# Fitting a helical minibinder to a Propionibacteriaceae toxin

The site on this Propionibacteriaceae toxin poses a mixed chemical problem. Its strands display hydrophobic side chains, a nearby helix carries serine and arginine, and its loops interleave nonpolar residues with charges of both signs. A binder has to cover the oily surface while accommodating the polar groups around it.

Target sequence: MSVTFTHSAGRHGVSEQDAIWAIEHALLAKPSFQRSRLPDMPDPSLFVGPDTSGRIIEVMAVRTDDDLIIFHAMRARPQFVDQIRTPRKGAHR

Starting binder, 64 residues: MFAELYLKLPISYKAMQRIMLIYYLNLWDEAGGDEKEQERIERQYEKEAKALKKAAEAKEKAAQ

Here is the predicted structure of the unmutated complex.
């Protein structure tokens, strides 16, 4: 599986290696966290997990037939961190 | 204008689709939490995707 790391994914100083690490070790994963997209646009996935230094980051990616396109990576926003601490009810609140 | 570039370049339809997707994903992410702008970007993507499909059909016919 190939990974493509876009310009926007790099805007917040998260490396491709750290983004991949967080996907592999995700504490929260929503494979299609936004449904009802336009017919030809792939559903984005959300991953929240540690980088290689243990800091919690959020990563968004779309999967194509050929690769995984990581287009968003940054330090996790508080609402996602809160979902990790209460995983039973992490879908709301 | 991805359809216009596709017609000018010796590039596959699938490769042009991917370039277009990455372009719109970058725009979508840069809009951040602006839901109105994100919806506008998604609609632009749909229009461009339809135009690219039509260009691919035209290019295939020209190759016959």
């Amino acid at each position: 599986m190939s990974v493509t790391f876009t310009h926007s994914a790099g805007r917040h100083g998260v490396s491709e290696q750290d983004a991949i690490w967080a996907i592999e070790h995700a504490l929260l994963a929503k494979p299609s966290f936004q449904r009802s997209r336009l017919p030809d646009m792939p559903d984005p996935s959300l991953f929240v997990g540690p980088d290689t230094s243990g800091r919690i980051i959020e990563v968004m990616a779309v999967r194509t037939d050929d690769d995984l396109i990581i287009f968003h990576a940054m330090r996790a926003r508080p609402q996602f961190v809160d979902q990790i601490r209460t995983p039973r009810k992490g879908a709301h609140r | 204008m991805f359809a216009e570039l596709y017609l000018k370049l010796p590039i596959s339809y699938k490769a042009m689709q991917r370039i277009m997707l990455i372009y719109y994903l970058n725009l979508w992410d840069e809009a951040g939490g602006d839901e109105k702008e994100q919806e506008r970007i998604e609609r632009q993507y749909e229009k461009e995707a339809k135009a690219l499909k039509k260009a691919a059909e035209a290019k295939e016919k020209a190759a016959q």

Every structure and binding outcome here comes from computation, with no experimental measurement behind it. Each mutant carries one edit to the parent sequence, meaning the best design so far.

## Helix 2 against the target's strands

The edit I22→S replaces a helix 2 isoleucine that rests against the target's I69. In the prediction, this mutant seems to bind less strongly than the parent sequence. It cannot be placed reliably on the target, perhaps because a small, polar serine leaves I69 without a hydrophobic partner. I22 stays.

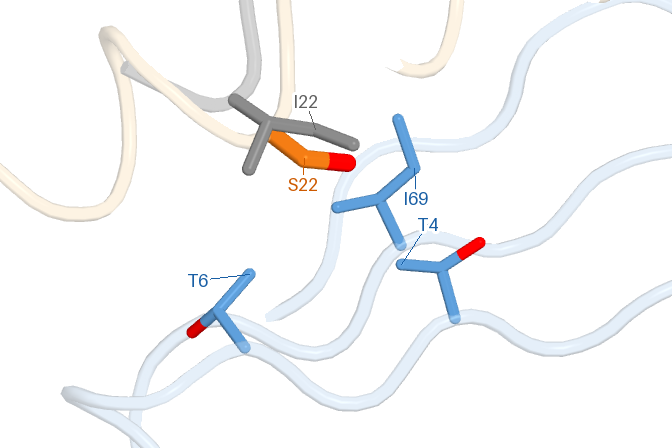
I22→S near the target's T4, T6 and I69, with the old side chain in gray, the new one in orange and target residues in blue. These views use one predicted model apiece and draw its polar contacts as dashes; the text counts only contacts that most of the models share.

The binder's W28, further along the helix, lies against the target's Q34 and F71. If it is edited by W28→H, the binder is expected to bind less strongly. No dependable binding mode emerges. Histidine is aromatic too, but its smaller, more polar ring probably cannot replace the broad indole face. W28 stays.

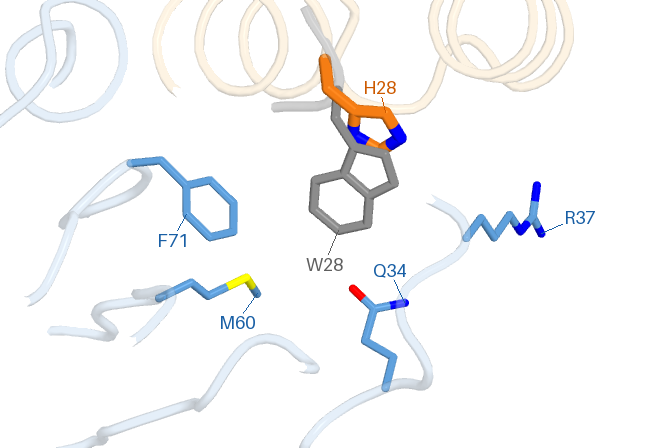
W28→H with the target's Q34, R37, M60 and F71.

## Helix 3 and the loop before it

A49→E changes a helix 3 alanine that only grazes the target's D40. In terms of predicted binding, it is neither a gain nor a loss. The glutamate brings a like charge close to D40, at no evident cost, perhaps because it can turn toward solvent. The edit is not kept.

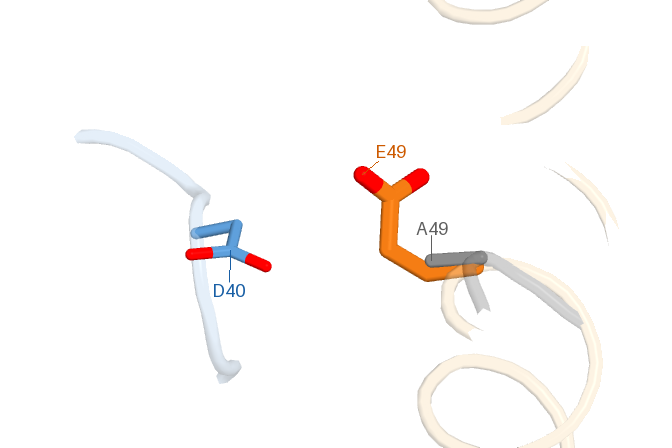
A49→E beside the target's D40.

G32→E adds a side chain in the loop between helices 2 and 3, where glycine makes no lasting target contact. The mutant's computed affinity probably rises above that of the parent sequence. E32 forms salt bridges with the target's R11 and R77, and this charge pairing plausibly outweighs a lost contact between the binder's E42 and the target's L38. The edit is carried forward.

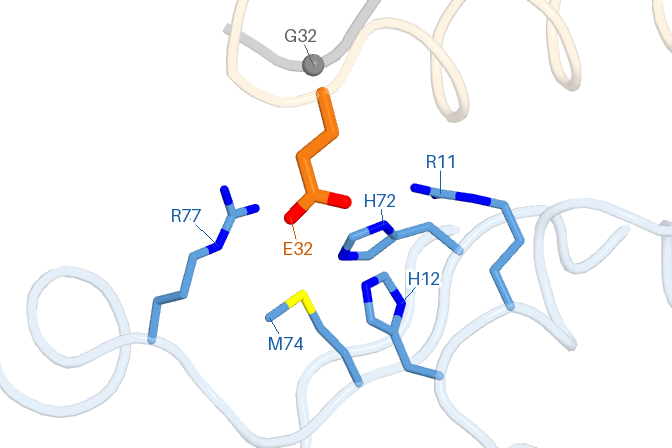
G32→E among the target's R11, H12, H72, M74 and R77.

## The strand face and its basic rim

L25→V shortens a helix 2 leucine that nestles against the target's V62 and F71. This mutant seems, by prediction, to bind less strongly than the parent sequence. Its position on the target is uncertain. Valine likely falls short of the hydrophobic surface, and its β-branch suits a helix less well. L25 stays.

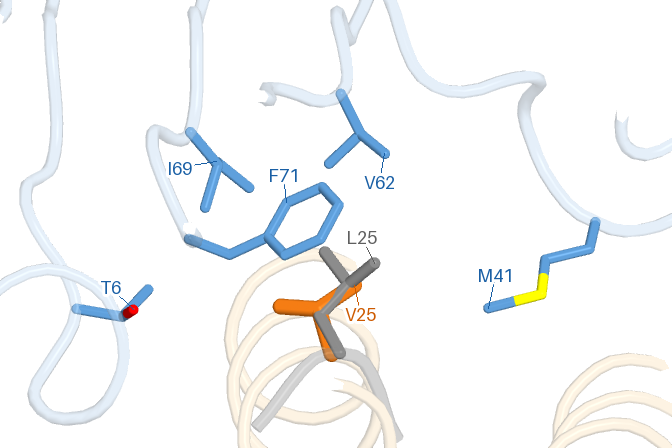
L25→V with the target's T6, M41, V62, I69 and F71.

E32→D trims the loop glutamate that pairs with the target's R11 and R77. With this edit, the binder is expected to bind about as strongly. Aspartate holds only the R77 bridge, and the binder's W28 loses touch with the target's M60. A negative charge here appears to matter more than its exact reach. The parent sequence retains E32.

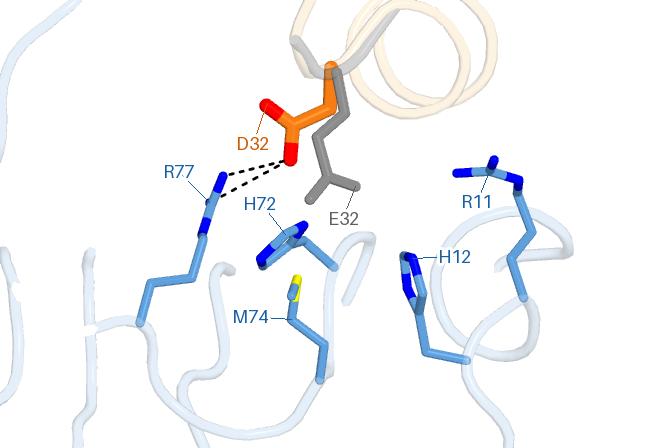
E32→D among the target's R11, H12, H72, M74 and R77.

## Around the target's D40 and M41

K53→S removes a helix 3 lysine that forms a salt bridge with the target's D40. For predicted binding, this is neither a gain nor a loss. Serine makes no persistent contact, so the bridge probably contributes little, as is common for ion pairs exposed to water. K53 stays.

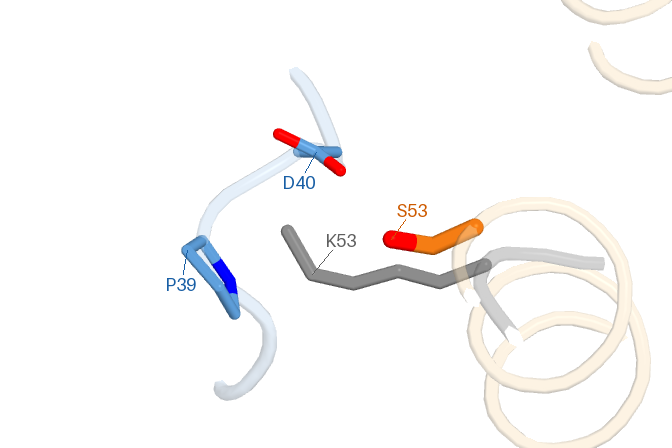
K53→S near the target's P39 and D40.

L21→I rearranges a helix 2 side chain that brushes the target's P42, V62, T64 and I69. The mutant's modelled affinity probably sinks below that of the parent sequence. Isoleucine settles against the target's M41 instead. Branching nearer the backbone may fit this space less well, although the contacts alone do not show why. L21 stays.

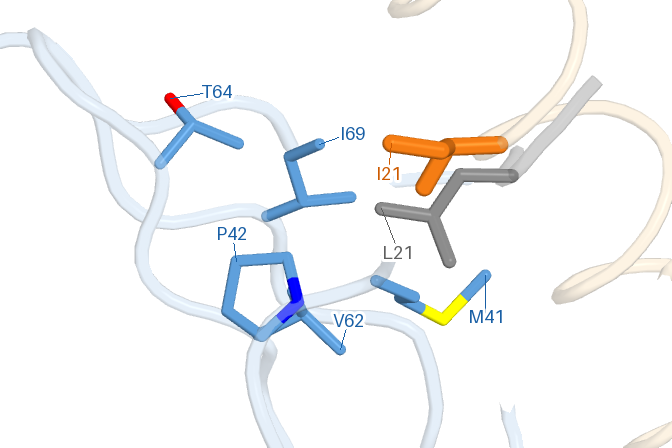
L21→I with the target's M41, P42, V62, T64 and I69.

Q17→N shortens a helix 2 glutamine in light contact with the target's D40 and M41. The mutant seems to bind about as strongly as the parent sequence in the model. Asparagine makes no regular contact, suggesting that those light touches are worth little at this stage. Q17 stays.

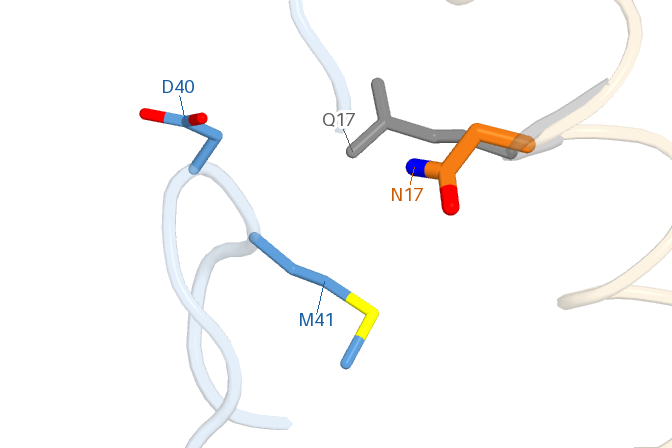
Q17→N near the target's D40 and M41.

## The R11 and H72 patch and the L38 loop

The binder's D29, in helix 2, lies against the target's S8, F71 and H72. It forms a salt bridge and a backbone hydrogen bond with R11, and also hydrogen-bonds to H72. If edited by D29→P, the binder is predicted to bind less strongly. No trustworthy complex results. Proline removes the carboxylate, which likely anchors this network, and may also distort the helix. D29 stays.

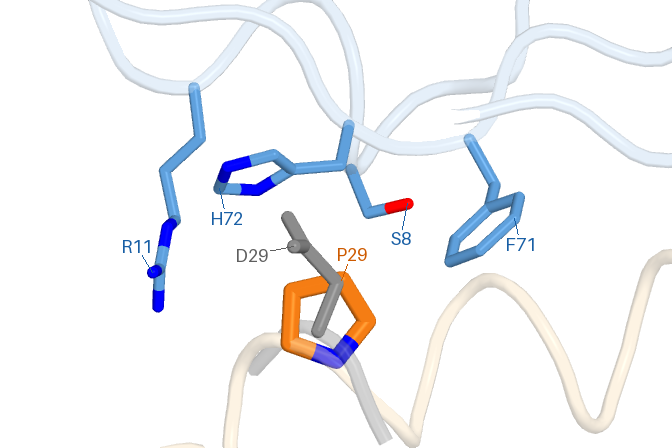
D29→P with the target's S8, R11, F71 and H72.

Y45→F removes the hydroxyl from a helix 3 tyrosine that leans on the target's M41. In terms of predicted binding, it is an improvement over the parent sequence. The ring now meets both L38 and M41, nonpolar partners that may prefer phenylalanine. Other shifts could contribute: the binder's K14 gains a salt bridge with the target's D65 and its K53 meets P39, while its L25 loses contact with V62. The edit is carried forward.

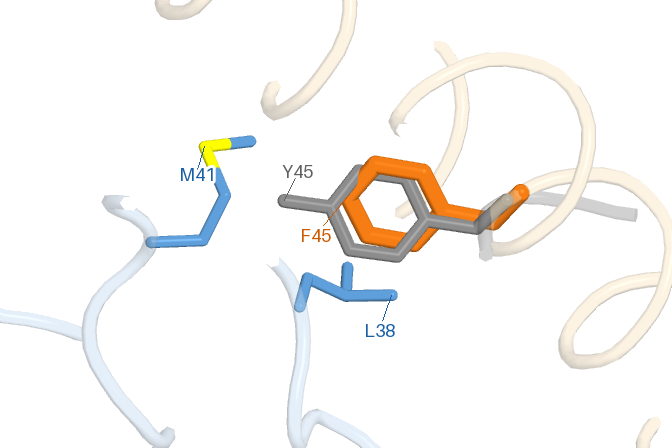
Y45→F beside the target's L38 and M41.

D29→L puts a hydrocarbon side chain in place of the aspartate that engages the target's S8, R11, F71 and H72. The mutant's computed affinity probably sinks far below that of the parent sequence. Again, no reliable placement is found. Leucine is comfortable in helices, so the loss it shares with proline points to the missing carboxylate. D29 stays.

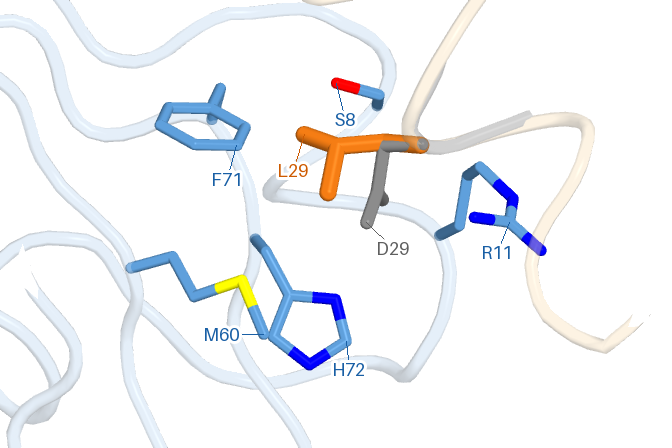
D29→L, laid onto the parent sequence's pose, with the target's S8, R11, M60, F71 and H72.

A49→R enlarges the helix 3 alanine, which now sits against the target's P39. The prediction suggests that this mutant binds less strongly than the parent sequence. Arginine only skims P39 and M41. The binder's E30 gains contact with the target's R11, but its Y13, Q17 and W28 lose their contacts with D40, M41 and M60, respectively. Since glutamate was tolerated in an earlier parent, arginine's greater length may be what unsettles the fit. A49 stays.

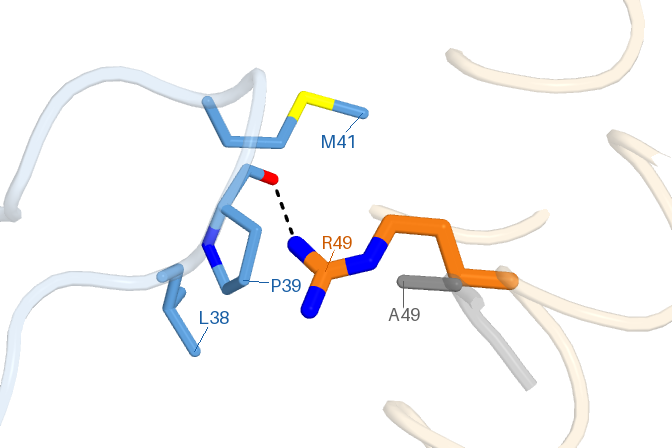
A49→R near the target's L38, P39 and M41.

## Helix positions away from the target

Q44→E adds a charge at a helix 3 position with no stable target contact. So edited, the binder is expected to bind just as strongly. Glutamate also stays clear of the target, which likely explains the indifference. Q44 stays.

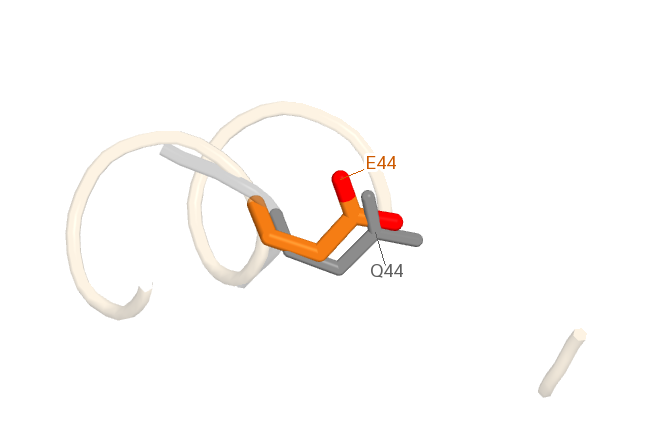
Q44→E, with no target residue close enough to draw.

Y23→F alters a helix 2 tyrosine that likewise does not engage the target. In predicted binding, it is neither a gain nor a loss. Phenylalanine finds no partner either, so the hydroxyl appears irrelevant to the interface. Y23 stays.

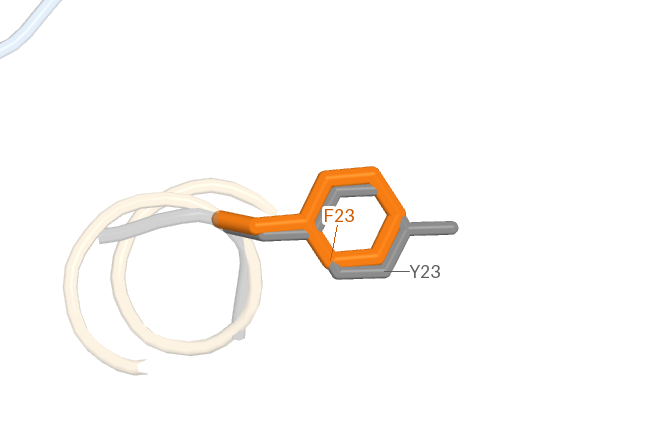
Y23→F, with no target residue near enough to show.

## Both helices along the L38 to M41 stretch

M20→F replaces a helix 2 methionine that just reaches the target's M41. The mutant's modelled affinity probably rises far above that of the parent sequence. The ring lies against M41, a favorable kind of aromatic–methionine pairing. The binder's R18, L21 and Y24 also gain close contacts with the target's D67, P42 and L38, respectively. Meanwhile, its N26 loses a hydrogen bond to T6, and its F45 leaves L38 and M41. The rigid ring may be seating helix 2 more snugly against this loop. The edit is carried forward.

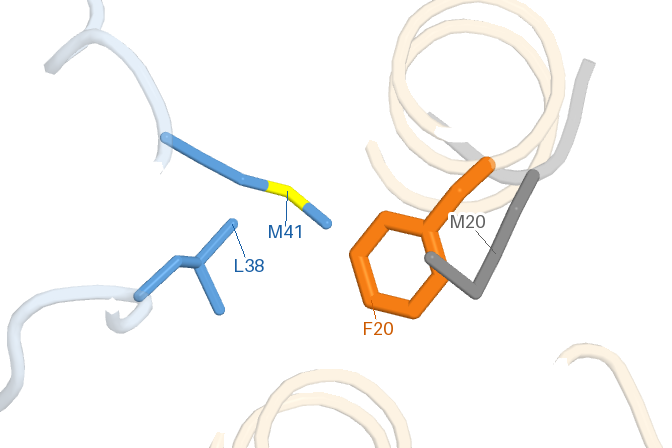
M20→F beside the target's L38 and M41.

E46→L changes a helix 3 glutamate at the fringe of the target's R37 and L38. This mutant seems to bind less strongly than the parent sequence, as computed. Leucine does contact L38, and the binder's K53 gains a salt bridge with D40, but its K50 loses contact with P39. These contacts do not clearly explain the decline, though losing a negative charge near R37 may contribute. E46 stays.

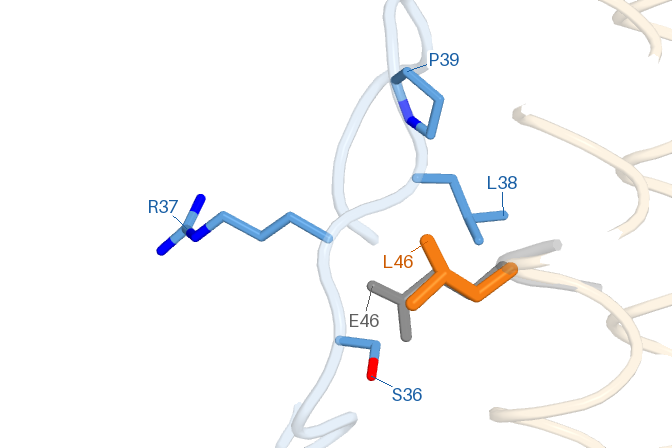
E46→L with the target's S36, R37, L38 and P39.

## What the site asks of a binder

The best design combines G32→E, Y45→F and M20→F, and is predicted to bind far better than the starting binder.

Final sequence: MFAELYLKLPISYKAMQRIFLIYYLNLWDEAEGDEKEQERIERQFEKEAKALKKAAEAKEKAAQ

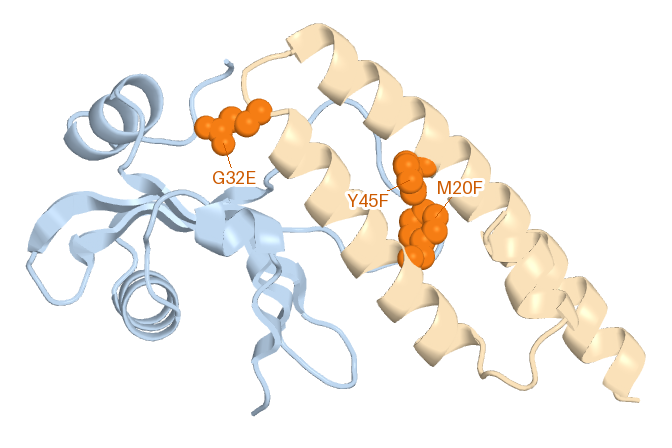
The final complex, with the target in pale blue, the binder in pale orange and the side chains changed from the start as orange spheres.

The predictions favor an interface carried by the binder's helix 2. Full-sized hydrophobic side chains suit it: I22 against the target's I69, L25 against V62 and F71, and W28 against F33, M60 and F71. At the target's M41, they favor the binder's F20 alongside L21. Phenylalanine is also preferred to tyrosine at binder position 45, although its direct contacts disappear once F20 is present.

On the polar rim, the models favor aspartate at binder position 29, facing the target's R11 and H72. An acidic residue also suits position 32, though E32 ends up hydrogen-bonded to the target's H12 rather than paired with the arginines. The binder's R18 and N26 make polar contacts with the target's D67 and S8, but remain untested. Binder positions 17, 23, 44 and 53 tolerate the substitutions tried.

The predictions argue against shrinking the binder's I22, L25 or W28, and against removing the D29 carboxylate. They also disfavor isoleucine at 21, arginine at 49 and leucine at 46, even where the new side chain finds a contact of its own.